Engineer: The target is a bacterial polymerase nucleotidyl transferase domain-containing protein: MPPLAEPIPAGRDSRTARVPAIEAAMIREVTGRLVAALAPERVLLFGSYAWGSPDADSDLDLYLIVADDAEPAHRIARRGHLALRGLKVPVDLIVRTHSESARNALAVSSLDYEVLQRGVPLYG

The starting design is a 65-residue minibinder: MKYEAEILPNGWLRVTFEDGSVFIFELFEEDGEPFVRFVIALDFGVEPSEEQVEVALEVYEEAAQ

Backbone model:
Amino acid sequence: MPPLAEPIPAGRDSRTARVPAIEAAMIREVTGRLVAALAPERVLLFGSYAWGSPDADSDLDLYLIVADDAEPAHRIARRGHLALRGLKVPVDLIVRTHSESARNALAVSSLDYEVLQRGVPLYG
Amino acid sequence: MKYEAEILPNGWLRVTFEDGSVFIFELFEEDGEPFVRFVIALDFGVEPSEEQVEVALEVYEEAAQ
């Protein structure tokens, strides 16, 4: 009664070898670390994971809106990257204050406008 | 269980429940069978209950027809 060898799963031979590198559980882990470290008002996903077809080379593109309070956005972004250390995940992190995001989004050609229109909210 | 559901731009499903919880699910199909996979809760730190996952699956099945 030995089980037949599993003749499947042949894996990824049926198509090109395109596989998203970043799975849902990792998106949760990344978002959770950023929320815990930075206390953002909102986290939005943009780029190929939000509106395209991500592949193994695709970065996880995240856009964070933080309160207008005293800490400069560039310092917050640095803390974000530090919070993600040890995760082997390619993350692009953009940090905006609430007012900066709103101001930049007045330009319909801006990334900020595109993220606010087409991004996928993950937090907030 | 009362809820509102929305298909997001990337094809994921967002479900908002009457208690205010909001969960995002990835929708996919394997061997002709529909599945949902929990991505994240907007009120971070919680996971959907089995009933909430079933609601998401039912929403997907109805949309897929």

Where is the site?

Analyst: It spans the target's helical stretch from Pro20 to Gly32, Leu45, the patch from Tyr49 to Gly52, and the end of the chain from Val120 to Gly124. All structures and binding effects here are predictions and may be mistaken. The starting design has no reliable pose.

Engineer: What does mutating the binder's aspartate 43 to proline do?

Analyst: It scores above the start and becomes the current lead. A pose emerges, though Pro43 makes no lasting target contact. Proline may help by stiffening its loop.

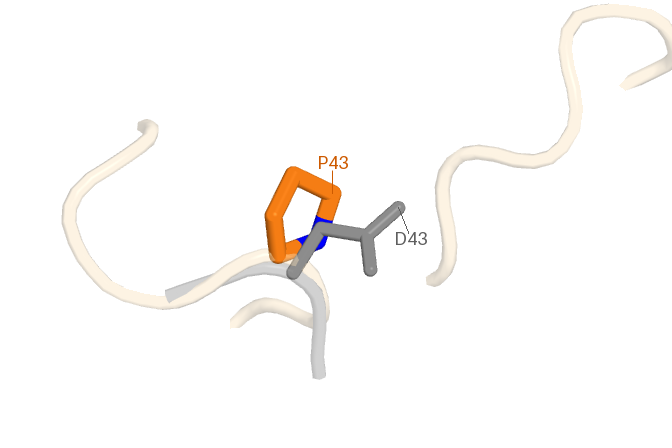
Aspartate 43 to proline, with no target residue near enough to draw; close-ups show old side chains gray, new ones orange and target residues blue. Each close-up shows one of several predicted models, with close polar atoms joined by dashes; some don't hold up in repeat predictions, and the text doesn't count them.

Engineer: What about leucine 27 to arginine, phenylalanine 38 to histidine and valine 59 to alanine?

Analyst: Predicted binding is weaker, and the pose becomes uncertain. Of these, only Phe38 had steady contact, lying against the target's Arg28 and hydrogen-bonding to it through its backbone.

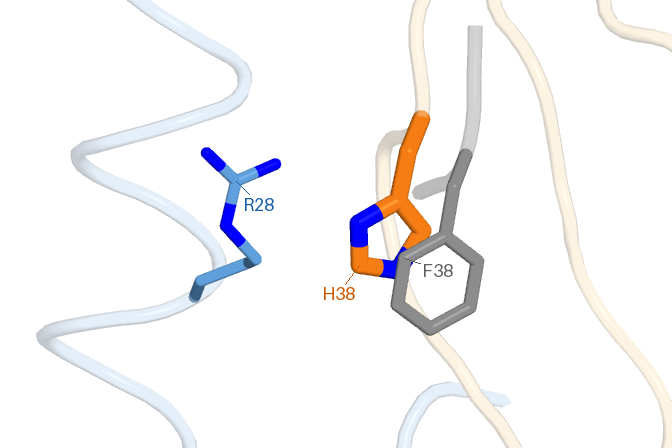
Phenylalanine 38 to histidine, beside target Arg28.

Engineer: And phenylalanine 38 to histidine alone?

Analyst: That scores far below the current lead, with no reliable pose. In this setting, the smaller, more polar ring may pack less well on the target's Arg28.

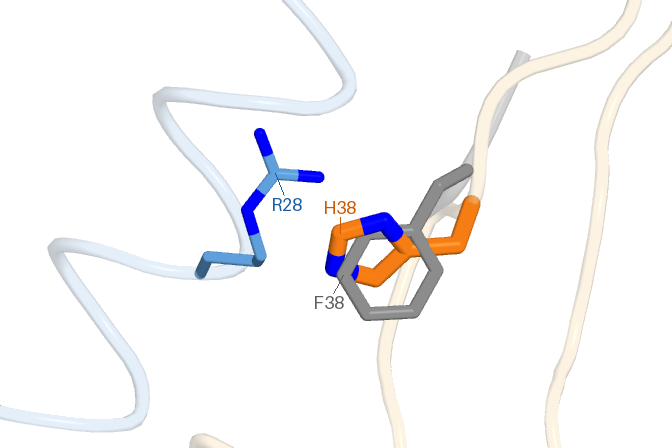
Phenylalanine 38 to histidine, with target Arg28.

Engineer: Suppose we combine leucine 27 to arginine, arginine 37 to valine and phenylalanine 38 to histidine?

Analyst: Together they are predicted to stabilize the complex, and all three carry forward. Arg37 only grazed the target's Ala24, whereas Val37 packs on its Pro20, plausibly a better match for that nonpolar surface. His38 keeps both kinds of contact with target Arg28, and Arg27 has no steady partner. The pose shifts, bringing binder Ile24 onto target Leu122 and binder Phe28 onto Pro20, while binder Pro9 leaves Trp51. No mutation can take sole credit.

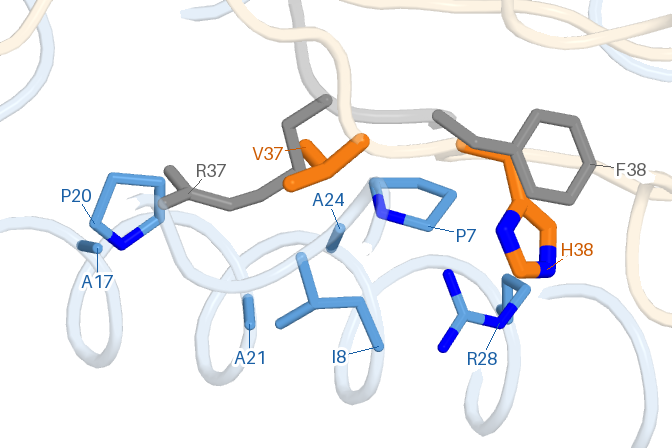
Arginine 37 to valine and phenylalanine 38 to histidine, near target Pro20, Ala24 and Arg28.

Engineer: How does leucine 8 to isoleucine fare?

Analyst: It is predicted to destabilize the complex greatly, leaving no dependable pose. Leu8, on the first strand, rested on the target's Val120 and Pro121. Isoleucine branches nearer the backbone, which may fit this arrangement poorly.

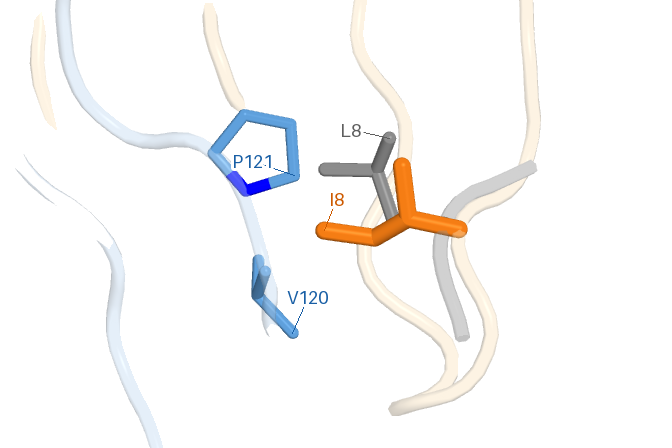
Leucine 8 to isoleucine, by target Val120 and Pro121.

Engineer: What about histidine 38 to glutamate, leucine 42 to valine and glutamate 51 to methionine?

Analyst: The candidate scores far below the current lead and has no clear pose. His38 packed on the target's Arg28 and Leu42 on its Tyr123, while Glu51 had no steady contact. Losing the ring or shortening the leucine could each cost packing.

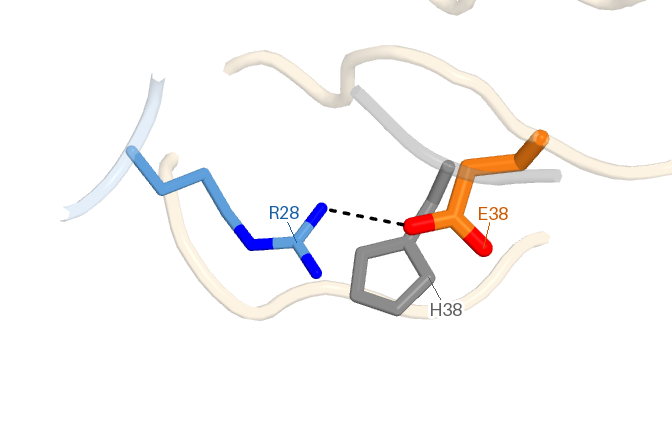
Histidine 38 to glutamate, next to target Arg28.

Engineer: And valine 37 to threonine?

Analyst: Predicted binding is much weaker, with no settled pose. Threonine has nearly valine's shape but swaps a methyl for a hydroxyl, suggesting that the contact with the target's Pro20 needs to be nonpolar.

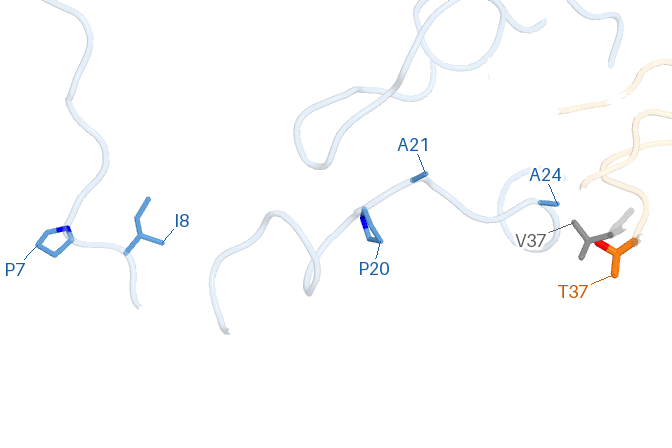
Valine 37 to threonine, near target Pro20, Ala21 and Ala24.

Engineer: What happens with arginine 14 to tyrosine?

Analyst: It scores far lower, and the pose is no longer reliable. Arg14, on the second strand, only brushed the target's Pro121, so the contacts don't explain a loss this large.

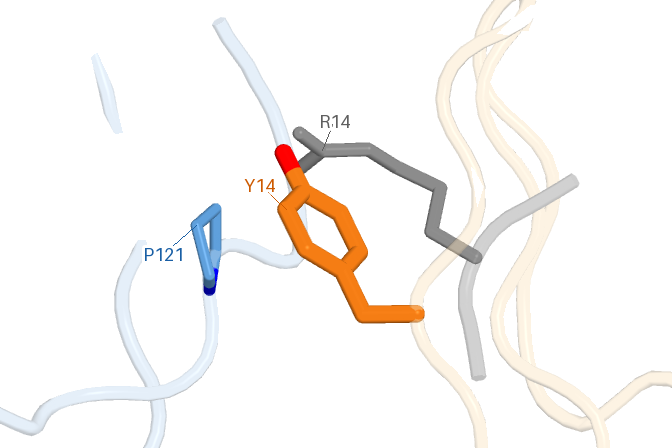
Arginine 14 to tyrosine, beside target Pro121.

Engineer: And asparagine 10 to phenylalanine?

Analyst: That is predicted to destabilize the complex severely, and no clear pose remains. From its loop, Asn10 hydrogen-bonded to the backbone of the target's Tyr49 and packed on its Ala50 and Val120. Phenylalanine's side chain cannot make that bond and may be too bulky.

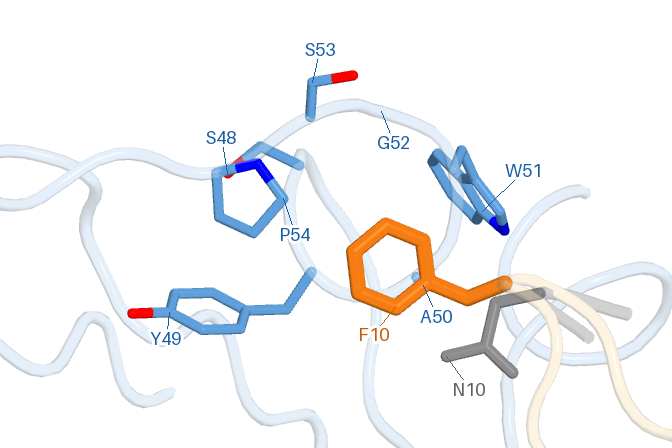
Asparagine 10 to phenylalanine, near target Tyr49, Ala50 and Trp51.

Engineer: What about leucine 8 to isoleucine, glutamate 30 to glutamine and phenylalanine 35 to lysine?

Analyst: Predicted binding is stronger, making this the current lead. Yet each position gives up contact: Ile8 only skims the target's Val120, Gln30 loses the hydrogen bond to its Ser14, and Lys35 loses the packing on its Ala17. The gain may come from a shifted pose, in which binder Glu26, Ile40 and Leu42 newly pack on target Pro20, Arg28 and Pro121, respectively. Ile8 did poorly alone, so its effect seems to depend on context.

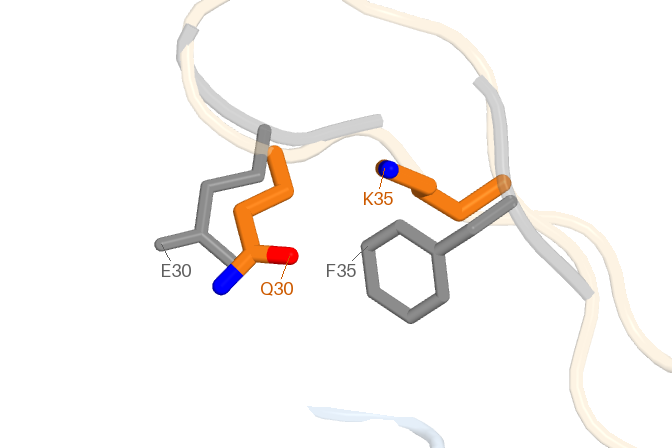
Glutamate 30 to glutamine and phenylalanine 35 to lysine, with no target residue near enough to draw.

Engineer: How about asparagine 10 to aspartate, glutamate 26 to leucine and histidine 38 to glutamate?

Analyst: The set scores far below the current lead, without a dependable pose. It alters contacts with the target's Tyr49, Pro20 and Arg28 at once. Aspartate lacks asparagine's hydrogen-bond donor, and glutamate lacks histidine's ring, but their effects can't be separated.

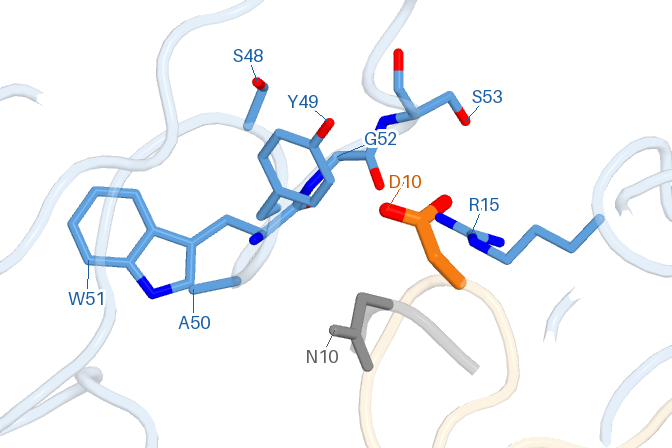
Asparagine 10 to aspartate, near target Tyr49 and Ala50.

Engineer: And glutamate 62 to arginine?

Analyst: Predicted binding is weaker, and the pose moves. Neither side chain at this helix position steadily touches the target, so contacts leave the result unexplained.

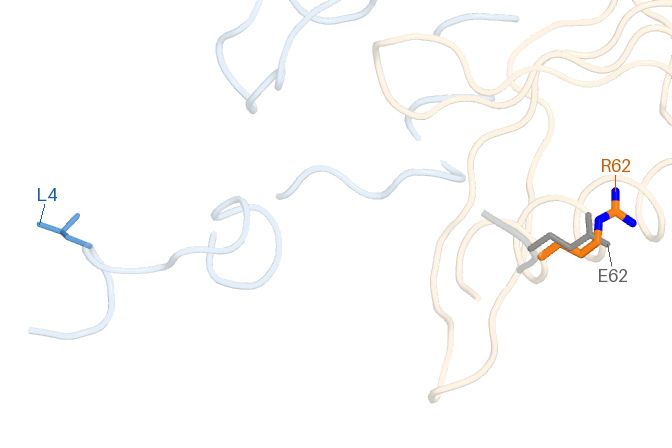
Glutamate 62 to arginine, with target Leu4.

Engineer: What about glutamate 4 to tryptophan, asparagine 10 to glutamate and isoleucine 40 to aspartate?

Analyst: These are predicted to destabilize the complex sharply, leaving the pose uncertain. Glu4 had no steady contact, but Asn10 bonded to the target's Tyr49, and Ile40 packed on its Arg28, Thr31 and Leu122. Putting a charge at either contact could be costly.

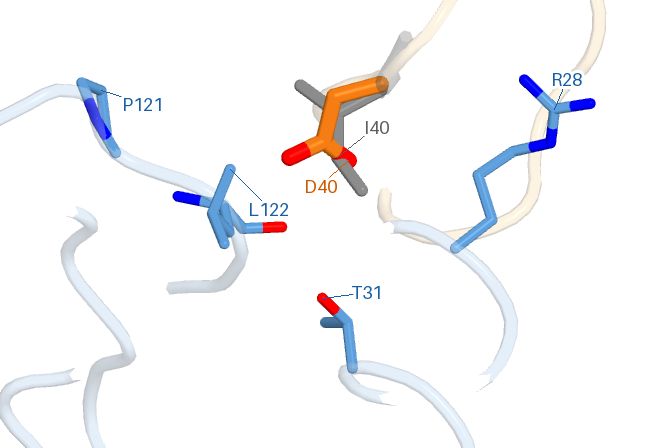
Isoleucine 40 to aspartate, among target Arg28, Thr31 and Leu122.

Engineer: And valine 46 to leucine?

Analyst: It scores above the current lead and takes its place. Neither residue holds a target contact from this loop, so any benefit is probably indirect, perhaps through the binder's own packing.

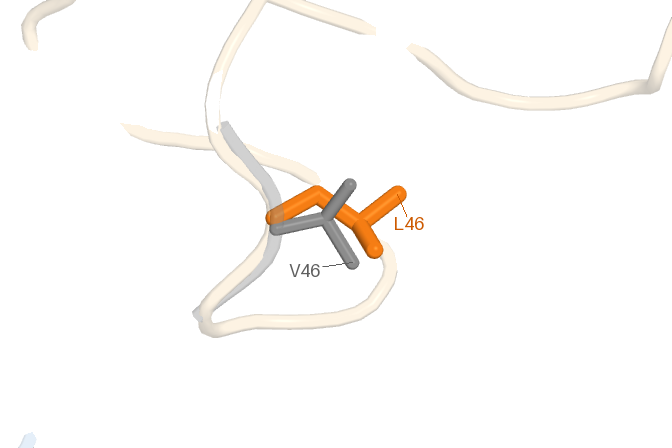
Valine 46 to leucine, with no target residue near enough to draw.

Engineer: What does isoleucine 40 to tyrosine do?

Analyst: Predicted binding is far weaker. Tyr40 reaches the target's Pro121, Leu122 and Tyr123 and hydrogen-bonds to its Gly124 backbone, but gives up Arg28 and Thr31. The pose shifts, and binder Leu42 loses its hold on Pro121 through Tyr123. The larger ring appears to displace its neighbor.

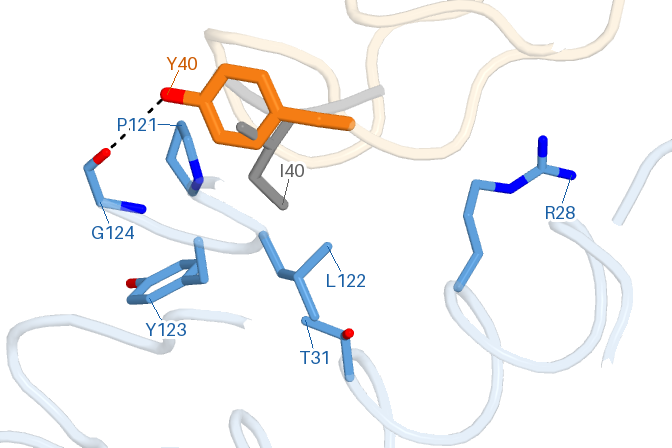
Isoleucine 40 to tyrosine, with target Arg28, Thr31 and Pro121 through Gly124.

Engineer: How about isoleucine 24 to threonine, arginine 27 to leucine and histidine 38 to serine?

Analyst: That candidate scores far lower. Ser38 retains the backbone hydrogen bond to the target's Arg28 but not the packing, and light contacts at binder positions 24 and 27 vanish. As the pose shifts, binder Phe44 also leaves Arg28. Lost packing around that arginine may contribute.

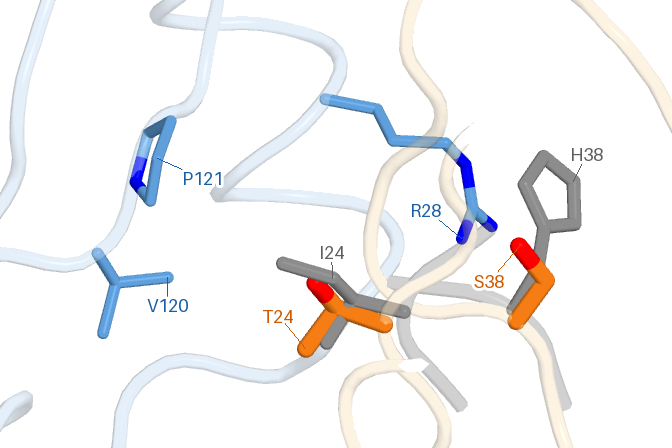
Histidine 38 to serine and isoleucine 24 to threonine, near target Arg28, Val120 and Pro121.

Engineer: And phenylalanine 44 to glutamine?

Analyst: It is predicted to destabilize the complex heavily, with no reliable pose. Phe44 reached from its loop onto the target's Arg28, Thr31, Gly32 and Tyr123. A flexible, polar glutamine probably cannot replace that broad ring.

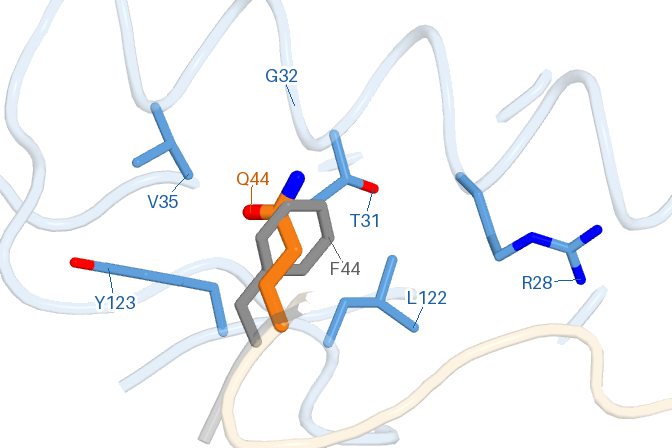
Phenylalanine 44 to glutamine, among target Arg28, Thr31, Gly32 and Tyr123.

Engineer: Which design comes out best?

Analyst: The lead that gained Leu46, which scores far above the start and has a confidently predicted interface: MKYEAEIIPNGWLRVTFEDGSVFIFERFEQDGEPKVVHVIALPFGLEPSEEQVEVALEVYEEAAQ

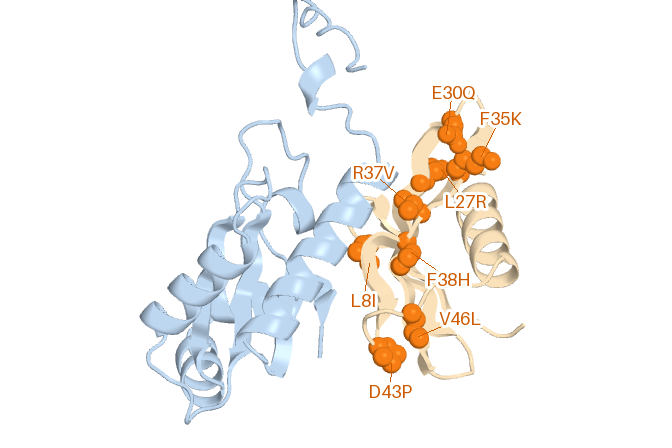
The final complex, with the target pale blue, the binder pale orange and side chains that differ from the start as orange spheres.

Engineer: So what does this target want from a binder?

Analyst: The predictions favor a largely nonpolar face along the binder's fourth strand and following loop. That means a small hydrophobic Val37 against target Ala21 and Ala24, a compact Ile40 against Arg28, Thr31 and Leu122, Leu42 on Pro121 through Tyr123, and an aromatic Phe44 bridging the helix and Tyr123. Position 38 seems to want a ring against target Arg28, with histidine tolerated only alongside other mutations.

Elsewhere, the predictions favor a neutral Asn10 hydrogen-bonding to the target's Tyr49 and Ala50 backbone. The binder's Trp12, never mutated, covers target Ile27, Leu45 and Val120. They argue against a polar side chain at 37 or 44, extra bulk at 10 or 40 and, less certainly because those mutations came in groups, acidic residues at 10, 38 or 40.